Biochemist: The target is a WYL domain-containing protein: MYQKFVQAINQKKLVLLKFDSYEKGVISRTCVPFDFGPSRKYKDGQDRYHFYDLDSPSSNHNLSILPSQIIDIKILDKSFEPKNYVTWNPIRWFLKRDWGAYS

The starting binder is a nanobody, numbered sequentially along its chain: QVQLQESGGGLVQPGGSLRLSCAASGRTLSDYKVSWFRQAPGKEREFVAVALLSSGSAFYADSVQGRFTVSRDDAKNTVYLQMNSLKPEDTAVYYCAISDVSRPVRRPDYWGQGTQVTVSS

Modelled complex:
Amino acid sequence: MYQKFVQAINQKKLVLLKFDSYEKGVISRTCVPFDFGPSRKYKDGQDRYHFYDLDSPSSNHNLSILPSQIIDIKILDKSFEPKNYVTWNPIRWFLKRDWGAYS
Amino acid sequence: QVQLQESGGGLVQPGGSLRLSCAASGRTLSDYKVSWFRQAPGKEREFVAVALLSSGSAFYADSVQGRFTVSRDDAKNTVYLQMNSLKPEDTAVYYCAISDVSRPVRRPDYWGQGTQVTVSS
């Protein structure tokens, strides 16, 4: 799981994420893999996988989930360009990557 | 150039059912996420449902969960929205829309023309 996630970040590939959502049960979402580390939202110091959820029906695309919630991550044969999803500044990643200006 | 055409709208009584169709020309729908939106008079367009790629799943707005079902017929290049247990608040113009896999479902690449659904006794 972790190795696939890091691979997708380095290759700039979309992922199909299957996970146990607290509100919706087991669902799948097409995502941009962002990072692994503590969440600003949950304030519990636990490491989470962070994604941009392309399939979100709302304007909130942030998806941060505990490792225990993940059932599967599949790397898709579709690349993404970080500039289309990384819209904040400054950019601070826990996982090192080579995304050019968005590293 | 893609063209999307919705059909199957009409007038139906509360509790009734309708099936909407979205047919495409110029594009193969199995390559796209296909979503349904609706817009009631005086309201903003809202997300209803999405059929992910042909091997993917579907997602629904909370207001229609359990009543509406999306399905694909890739052989006919058509996506359906089955609407059951219709309520007056479902009255709207319904649009189909398509998105590349890398496109957020709320920002589709192409929109259809819309079909009117009216739920009234």
């Amino acid at each position: 799981m972790y190795q696939k996630f890091v691979q997708a970040i380095n290759q700039k590939k979309l992922v199909l994420l299957k996970f146990d959502s607290y509100e919706k049960g087991v669902i799948s979402r097409t995502c941009v893999p962002f990072d692994f580390g503590p969440s600003r939202k949950y304030k519990d110091g636990q490491d989470r996988y962070h994604f941009y959820d392309l399939d979100s029906p709302s304007s909130n695309h942030n998806l941060s989930i505990l490792p225990s919630q993940i059932i599967d991550i599949k790397i898709l044969d579709k690349s993404f360009e970080p500039k289309n999803y990384v819209t904040w500044n400054p950019i601070r990643w826990f996982l090192k990557r080579d995304w050019g200006a968005y590293s | 150039q893609v063209q999307l055409q919705e059909s199957g709208g009409g007038l139906v009584q509360p509790g009734g059912s309708l099936r909407l169709s979205c047919a495409a020309s110029g594009r193969t729908l199995s390559d796209y996420k296909v979503s349904w939106f609706r817009q009631a008079p005086g309201k903003e367009r809202e997300f209803v449902a999405v059929a992910l790629l042909s091997s993917g799943s579907a997602f629904y707005a909370d207001s229609v969960q359990g009543r509406f079902t999306v399905s694909r017929d890739d052989a006919k290049n058509t996506v359906y929205l089955q609407m059951n247990s219709l309520k007056p608040e479902d009255t709207a113009v319904y649009y189909c829309a398509i998105s590349d896999v890398s496109r957020p479902v709320r920002r589709p690449d192409y929109w259809g023309q819309g079909t009117q659904v009216t739920v009234s006794s």

Structural biologist: Every structure and binding outcome here is computed rather than measured.

Biochemist: Does the swap R106S make the binder less effective?

Structural biologist: No, it is predicted to bind far better. In the binder's CDR3 loop, R106 lies against target P57 and S58 and hydrogen-bonds to the P57 backbone. Serine instead bonds to target H61, suggesting a small polar group fits better. Binder K33 also gains a hydrogen bond to target L54's backbone, while binder D100 loses its salt bridge to target K78. This candidate becomes the parent sequence for further swaps.

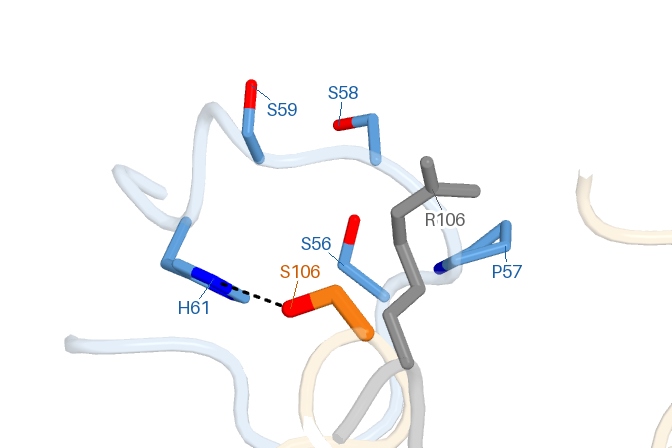
R106S near target P57, S58 and H61, with the old side chain gray, the new one orange and target residues blue. Dashes in these pictures mark polar contacts in a single prediction; a bond that most other predictions lack is treated as absent in the text.

Biochemist: Do L52H and V101Y together weaken or strengthen binding?

Structural biologist: They weaken predicted binding sharply. In the parent sequence, CDR2's L52 touches target D55, and CDR3's V101 rests against target L14 and K78. The candidate cannot be placed reliably. Either new ring might crowd the interface, but their effects are inseparable here.

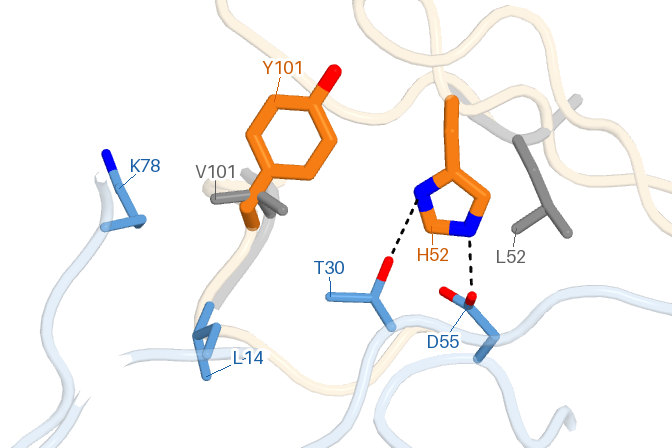
L52H and V101Y beside target L14, T30, D55 and K78.

Biochemist: Which binds more tightly, the S106K candidate or the parent sequence?

Structural biologist: The parent sequence, by a wide predicted margin. The serine that bonds to target H61 is gone, and no dependable binding arrangement emerges. Lysine, like the original arginine, is long and positive, which seems to suit this spot poorly.

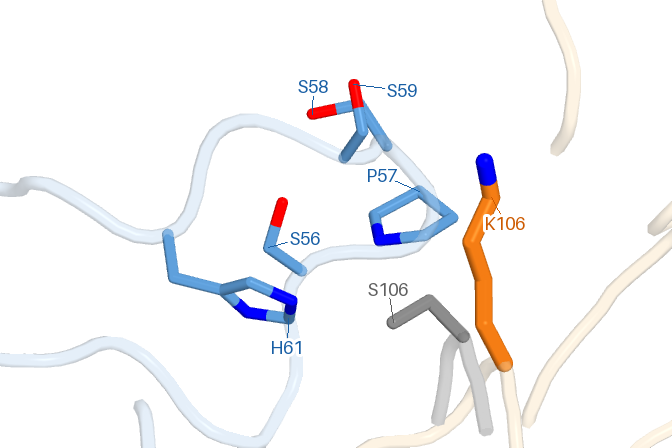
S106K beside target P57, S58 and H61.

Biochemist: What is the verdict on K33V?

Structural biologist: Strongly detrimental, as modelled. K33, in the binder's CDR1, forms a salt bridge with target D55 and a hydrogen bond to target L54's backbone. Valine's short, uncharged side chain can supply neither, which probably explains why the candidate has no convincing placement.

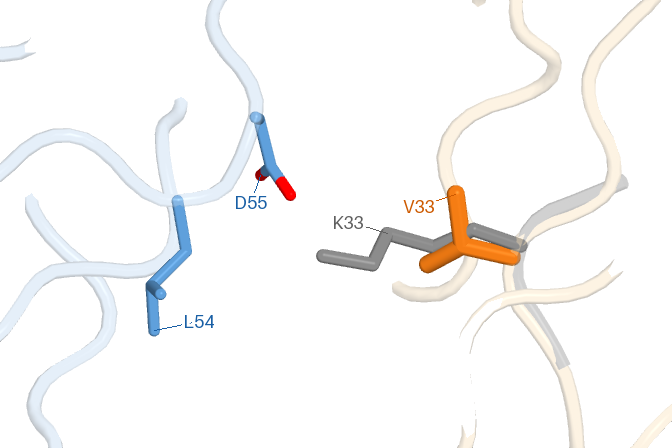
K33V laid onto the earlier design's pose, near target L54 and D55.

Biochemist: What do F59Y and V101Y do to affinity?

Structural biologist: They lower predicted affinity. F59, in the binder's CDR2, leans on target R29, whereas the more polar tyrosine only grazes it. Binder Y101 keeps valine's partners, target L14 and K78. The looser R29 contact may matter, though either swap could be responsible.

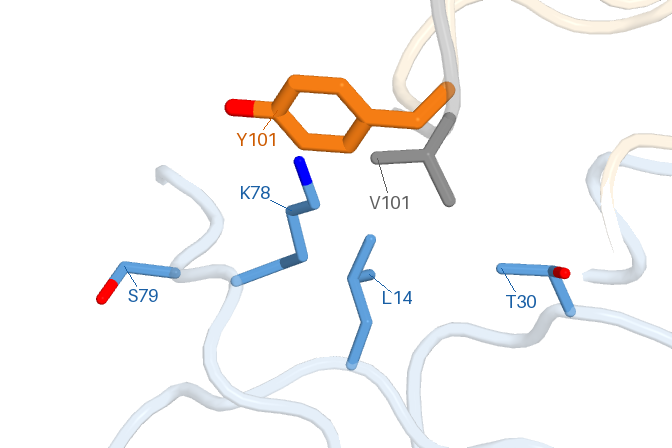
V101Y among target L14, T30, K78 and S79.

Biochemist: Does S106M leave the binder less effective?

Structural biologist: Yes, it is predicted to be less effective. Methionine gives up the hydrogen bond to target H61 and settles against target P57 and S58, as arginine does. Since methionine is uncharged, length looks like a problem here regardless of charge.

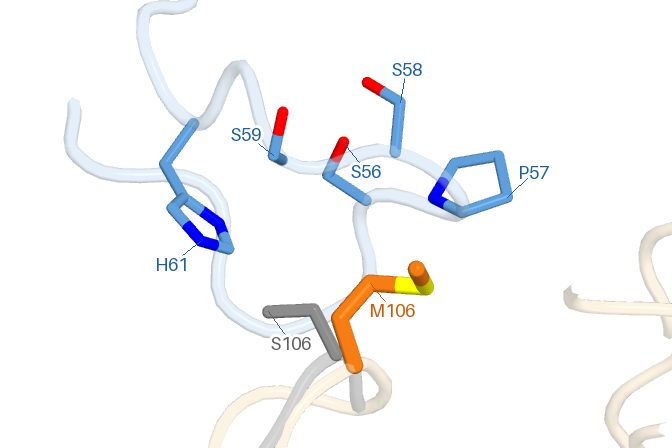
S106M alongside target P57, S58 and H61.

Biochemist: Does L52Y with V101I weaken or strengthen binding?

Structural biologist: It greatly weakens computed binding. Both swaps add bulk, one where the parent sequence meets target D55 and the other at target L14 and K78. Tyrosine is the more drastic change, but without a trustworthy structure I cannot assign blame.

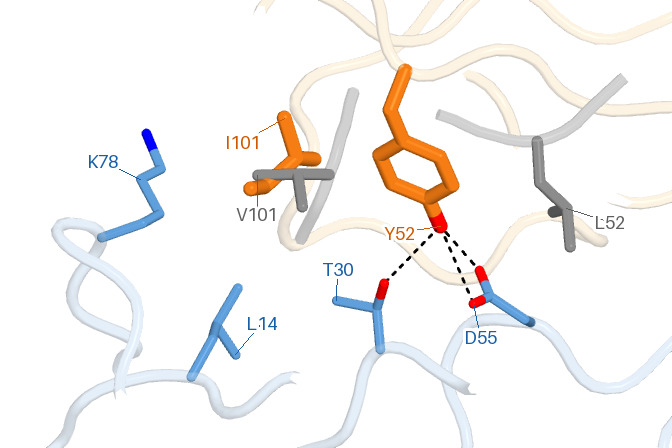
L52Y and V101I near target L14, T30, D55 and K78.

Biochemist: Compare L52V plus V101I with the parent sequence. Which binds more tightly?

Structural biologist: The candidate is predicted to, so both swaps carry forward. Binder V52 still touches target D55, and I101 retains target L14 and K78. Elsewhere, binder S55 reaches target L16 and binder D100 regains its bridge to K78, although binder S106 loses its bond to target H61. This candidate differs from the previous one only at position 52, so valine is clearly favored over tyrosine there, perhaps because space is tight.

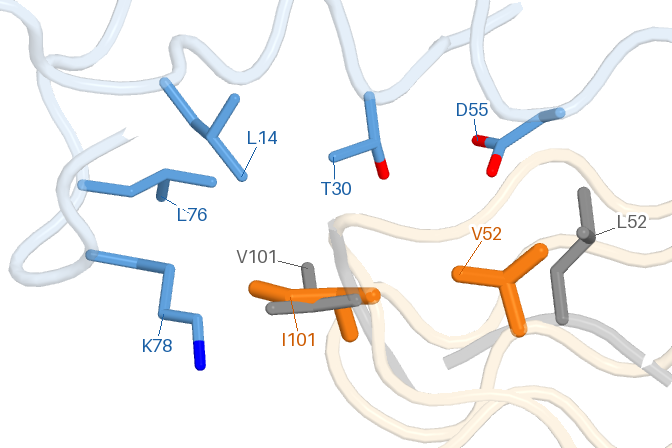
L52V and V101I with target L14, T30, D55, L76 and K78.

Biochemist: Your verdict on K33Y with I101W?

Structural biologist: Highly detrimental in the prediction, with no credible bound structure. Tyrosine removes the charge that pairs with target D55, while tryptophan puts a large ring where isoleucine meets target L14 and K78. Given K33V, losing lysine could be enough.

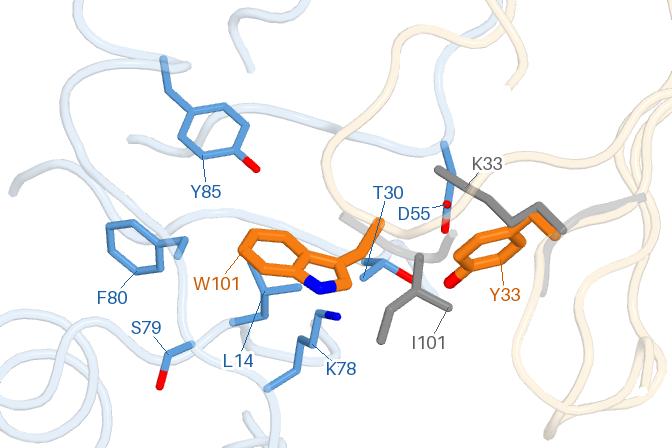
K33Y and I101W laid onto the earlier design's pose, near target L14, D55 and K78.

Biochemist: What does S102Y do to affinity?

Structural biologist: It raises predicted affinity and joins the parent sequence. Binder S102, in CDR3, offers only a backbone hydrogen bond to target Y85. Tyrosine keeps that, spreads across target L14, K78, S79 and F80, and bonds to the S79 backbone, apparently covering surface that serine leaves unused. Target K78 switches its salt bridge from binder D100 to D31. Binder I101 gains target T30 and binder S106 recovers target H61, while binder P104 loses target Y52 and L54.

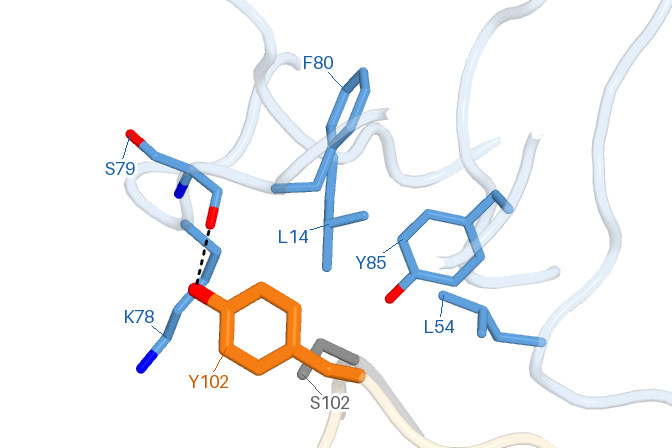
S102Y among target L14, K78, S79, F80 and Y85.

Biochemist: Do V52H and P104A render the binder less effective?

Structural biologist: Yes, much less, according to the prediction, and its position on the target becomes uncertain. Histidine again puts a ring where the binder meets target D55. Alanine replaces the proline touching target H61 and may loosen CDR3. Either could hurt.

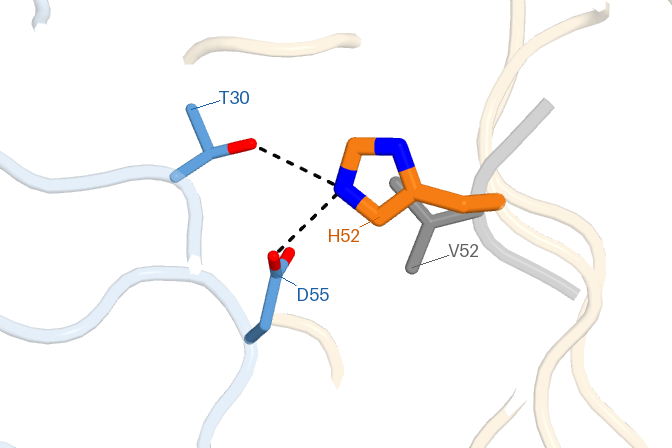
V52H next to target T30 and D55.

Biochemist: Do S57D and P104F strengthen binding or weaken it?

Structural biologist: They weaken modelled binding severely, leaving no reliable complex. Binder S57, in CDR2, only brushes target S28, and aspartate adds charge there. Phenylalanine trades proline's backbone constraint for bulk beside target H61. Neither effect is isolated.

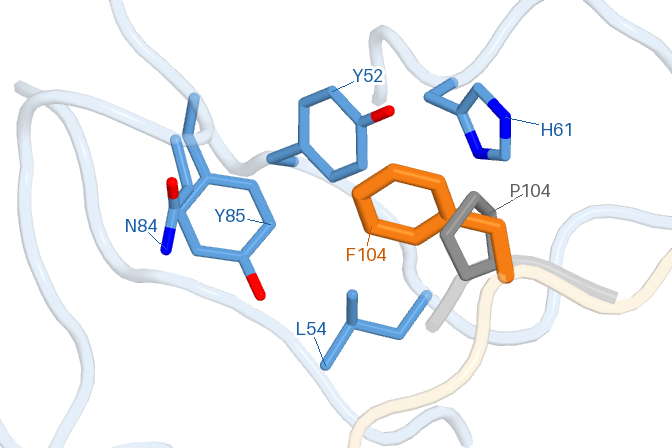
P104F near target Y52, L54, H61 and Y85.

Biochemist: Which holds the target more tightly, S57F or the parent sequence?

Structural biologist: The parent sequence is expected to, by far. The candidate has no clear placement, and serine's faint contact with target S28 doesn't explain so large a loss. Perhaps there is little room for a ring.

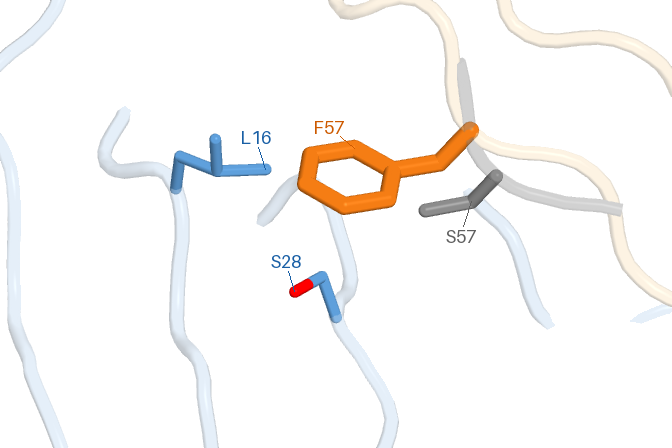
S57F beside target L16 and S28.

Biochemist: And the verdict on Y102G with P104G?

Structural biologist: Very detrimental, by the computation. These swaps strip away the ring covering target L14, K78, S79 and F80, plus the proline against target H61. No dependable complex remains. Lost packing and a floppier CDR3 are both plausible causes.

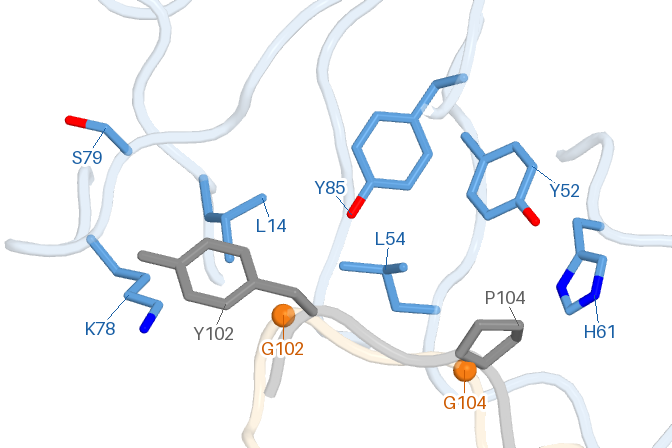
Y102G and P104G with target L14, H61, K78, S79 and Y85.

Biochemist: How does F59W affect affinity?

Structural biologist: It lowers predicted affinity steeply. Binder F59 sits against target I27 and R29. Tryptophan keeps R29 but exchanges I27 for target D55. The larger ring seems to sacrifice a hydrophobic partner for a less suitable, charged one.

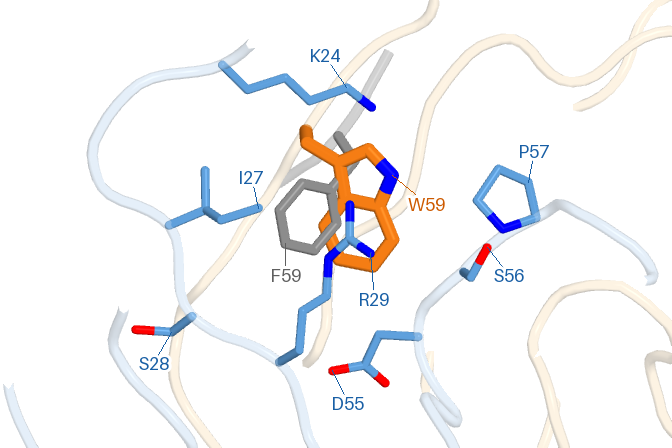
F59W among target I27, S28, R29 and D55.

Biochemist: Do D31G and F59G make the binder less effective?

Structural biologist: Yes, predicted binding is far poorer. Neither glycine holds a steady contact, so CDR1's salt bridge to target K78 and the packing against target I27 and R29 disappear. Binder V52 also loses target D55. Each swap's share of the damage is unclear.

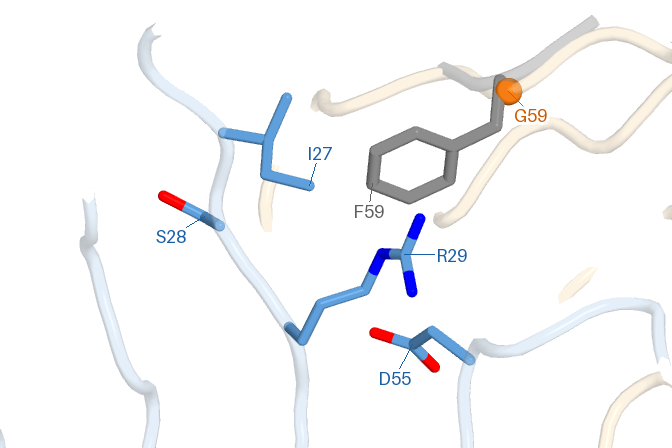
F59G near target I27, S28, R29 and D55.

Biochemist: Does D31E with K33L weaken or strengthen binding?

Structural biologist: It weakens predicted binding markedly, with no convincing placement. Glutamate preserves the negative charge that pairs with target K78, but leucine cannot reproduce lysine's bonds to target L54 and D55. I suspect K33L, although D31E is not assessed alone.

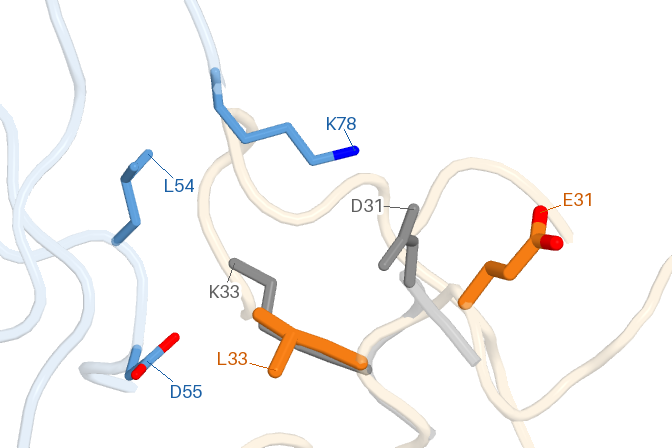
D31E and K33L laid onto the earlier design's pose, near target L54, D55 and K78.

Biochemist: Which design is best overall?

Structural biologist: The one carrying R106S, L52V, V101I and S102Y. It has a confidently modelled interface and is predicted to bind far better than the start.

Its sequence is: QVQLQESGGGLVQPGGSLRLSCAASGRTLSDYKVSWFRQAPGKEREFVAVAVLSSGSAFYADSVQGRFTVSRDDAKNTVYLQMNSLKPEDTAVYYCAISDIYRPVSRPDYWGQGTQVTVSS

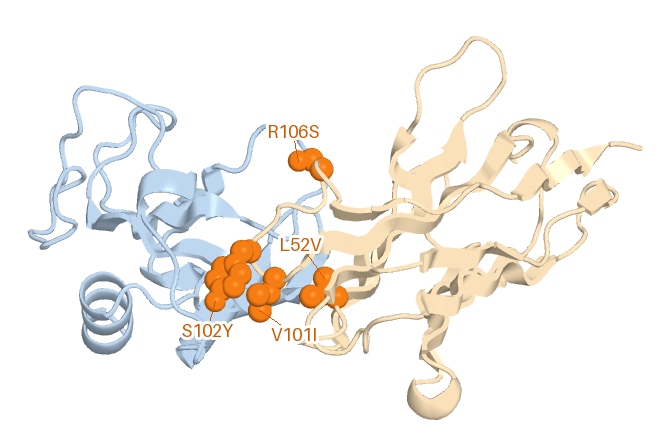
The whole final complex, with the target pale blue, the binder pale orange and side chains that differ from the start as orange spheres.

Biochemist: So what does this target want from a binder?

Structural biologist: The predictions favor lysine at binder position 33, engaging target D55 and the L54 backbone, and phenylalanine at 59, against target I27 and R29. The clearest gains come from tyrosine at 102, covering the patch around target L14 and F80, and a small polar serine at 106, beside target H61.

With less direct evidence, they favor compact aliphatic residues at binder positions 52 and 101, proline at 104, and aspartate at 31 opposite target K78. In the modelled interface, binder F47 also rests on target P57, binder V105 pairs backbones with target L54, and binder R107 hydrogen-bonds to target Y52, though no swap probes these.

The predictions argue against replacing binder K33, lengthening 106, or putting tryptophan at 59 or phenylalanine at 57. Rings at 52 or 101 and glycines at contact positions also look unfavorable, though only in paired swaps.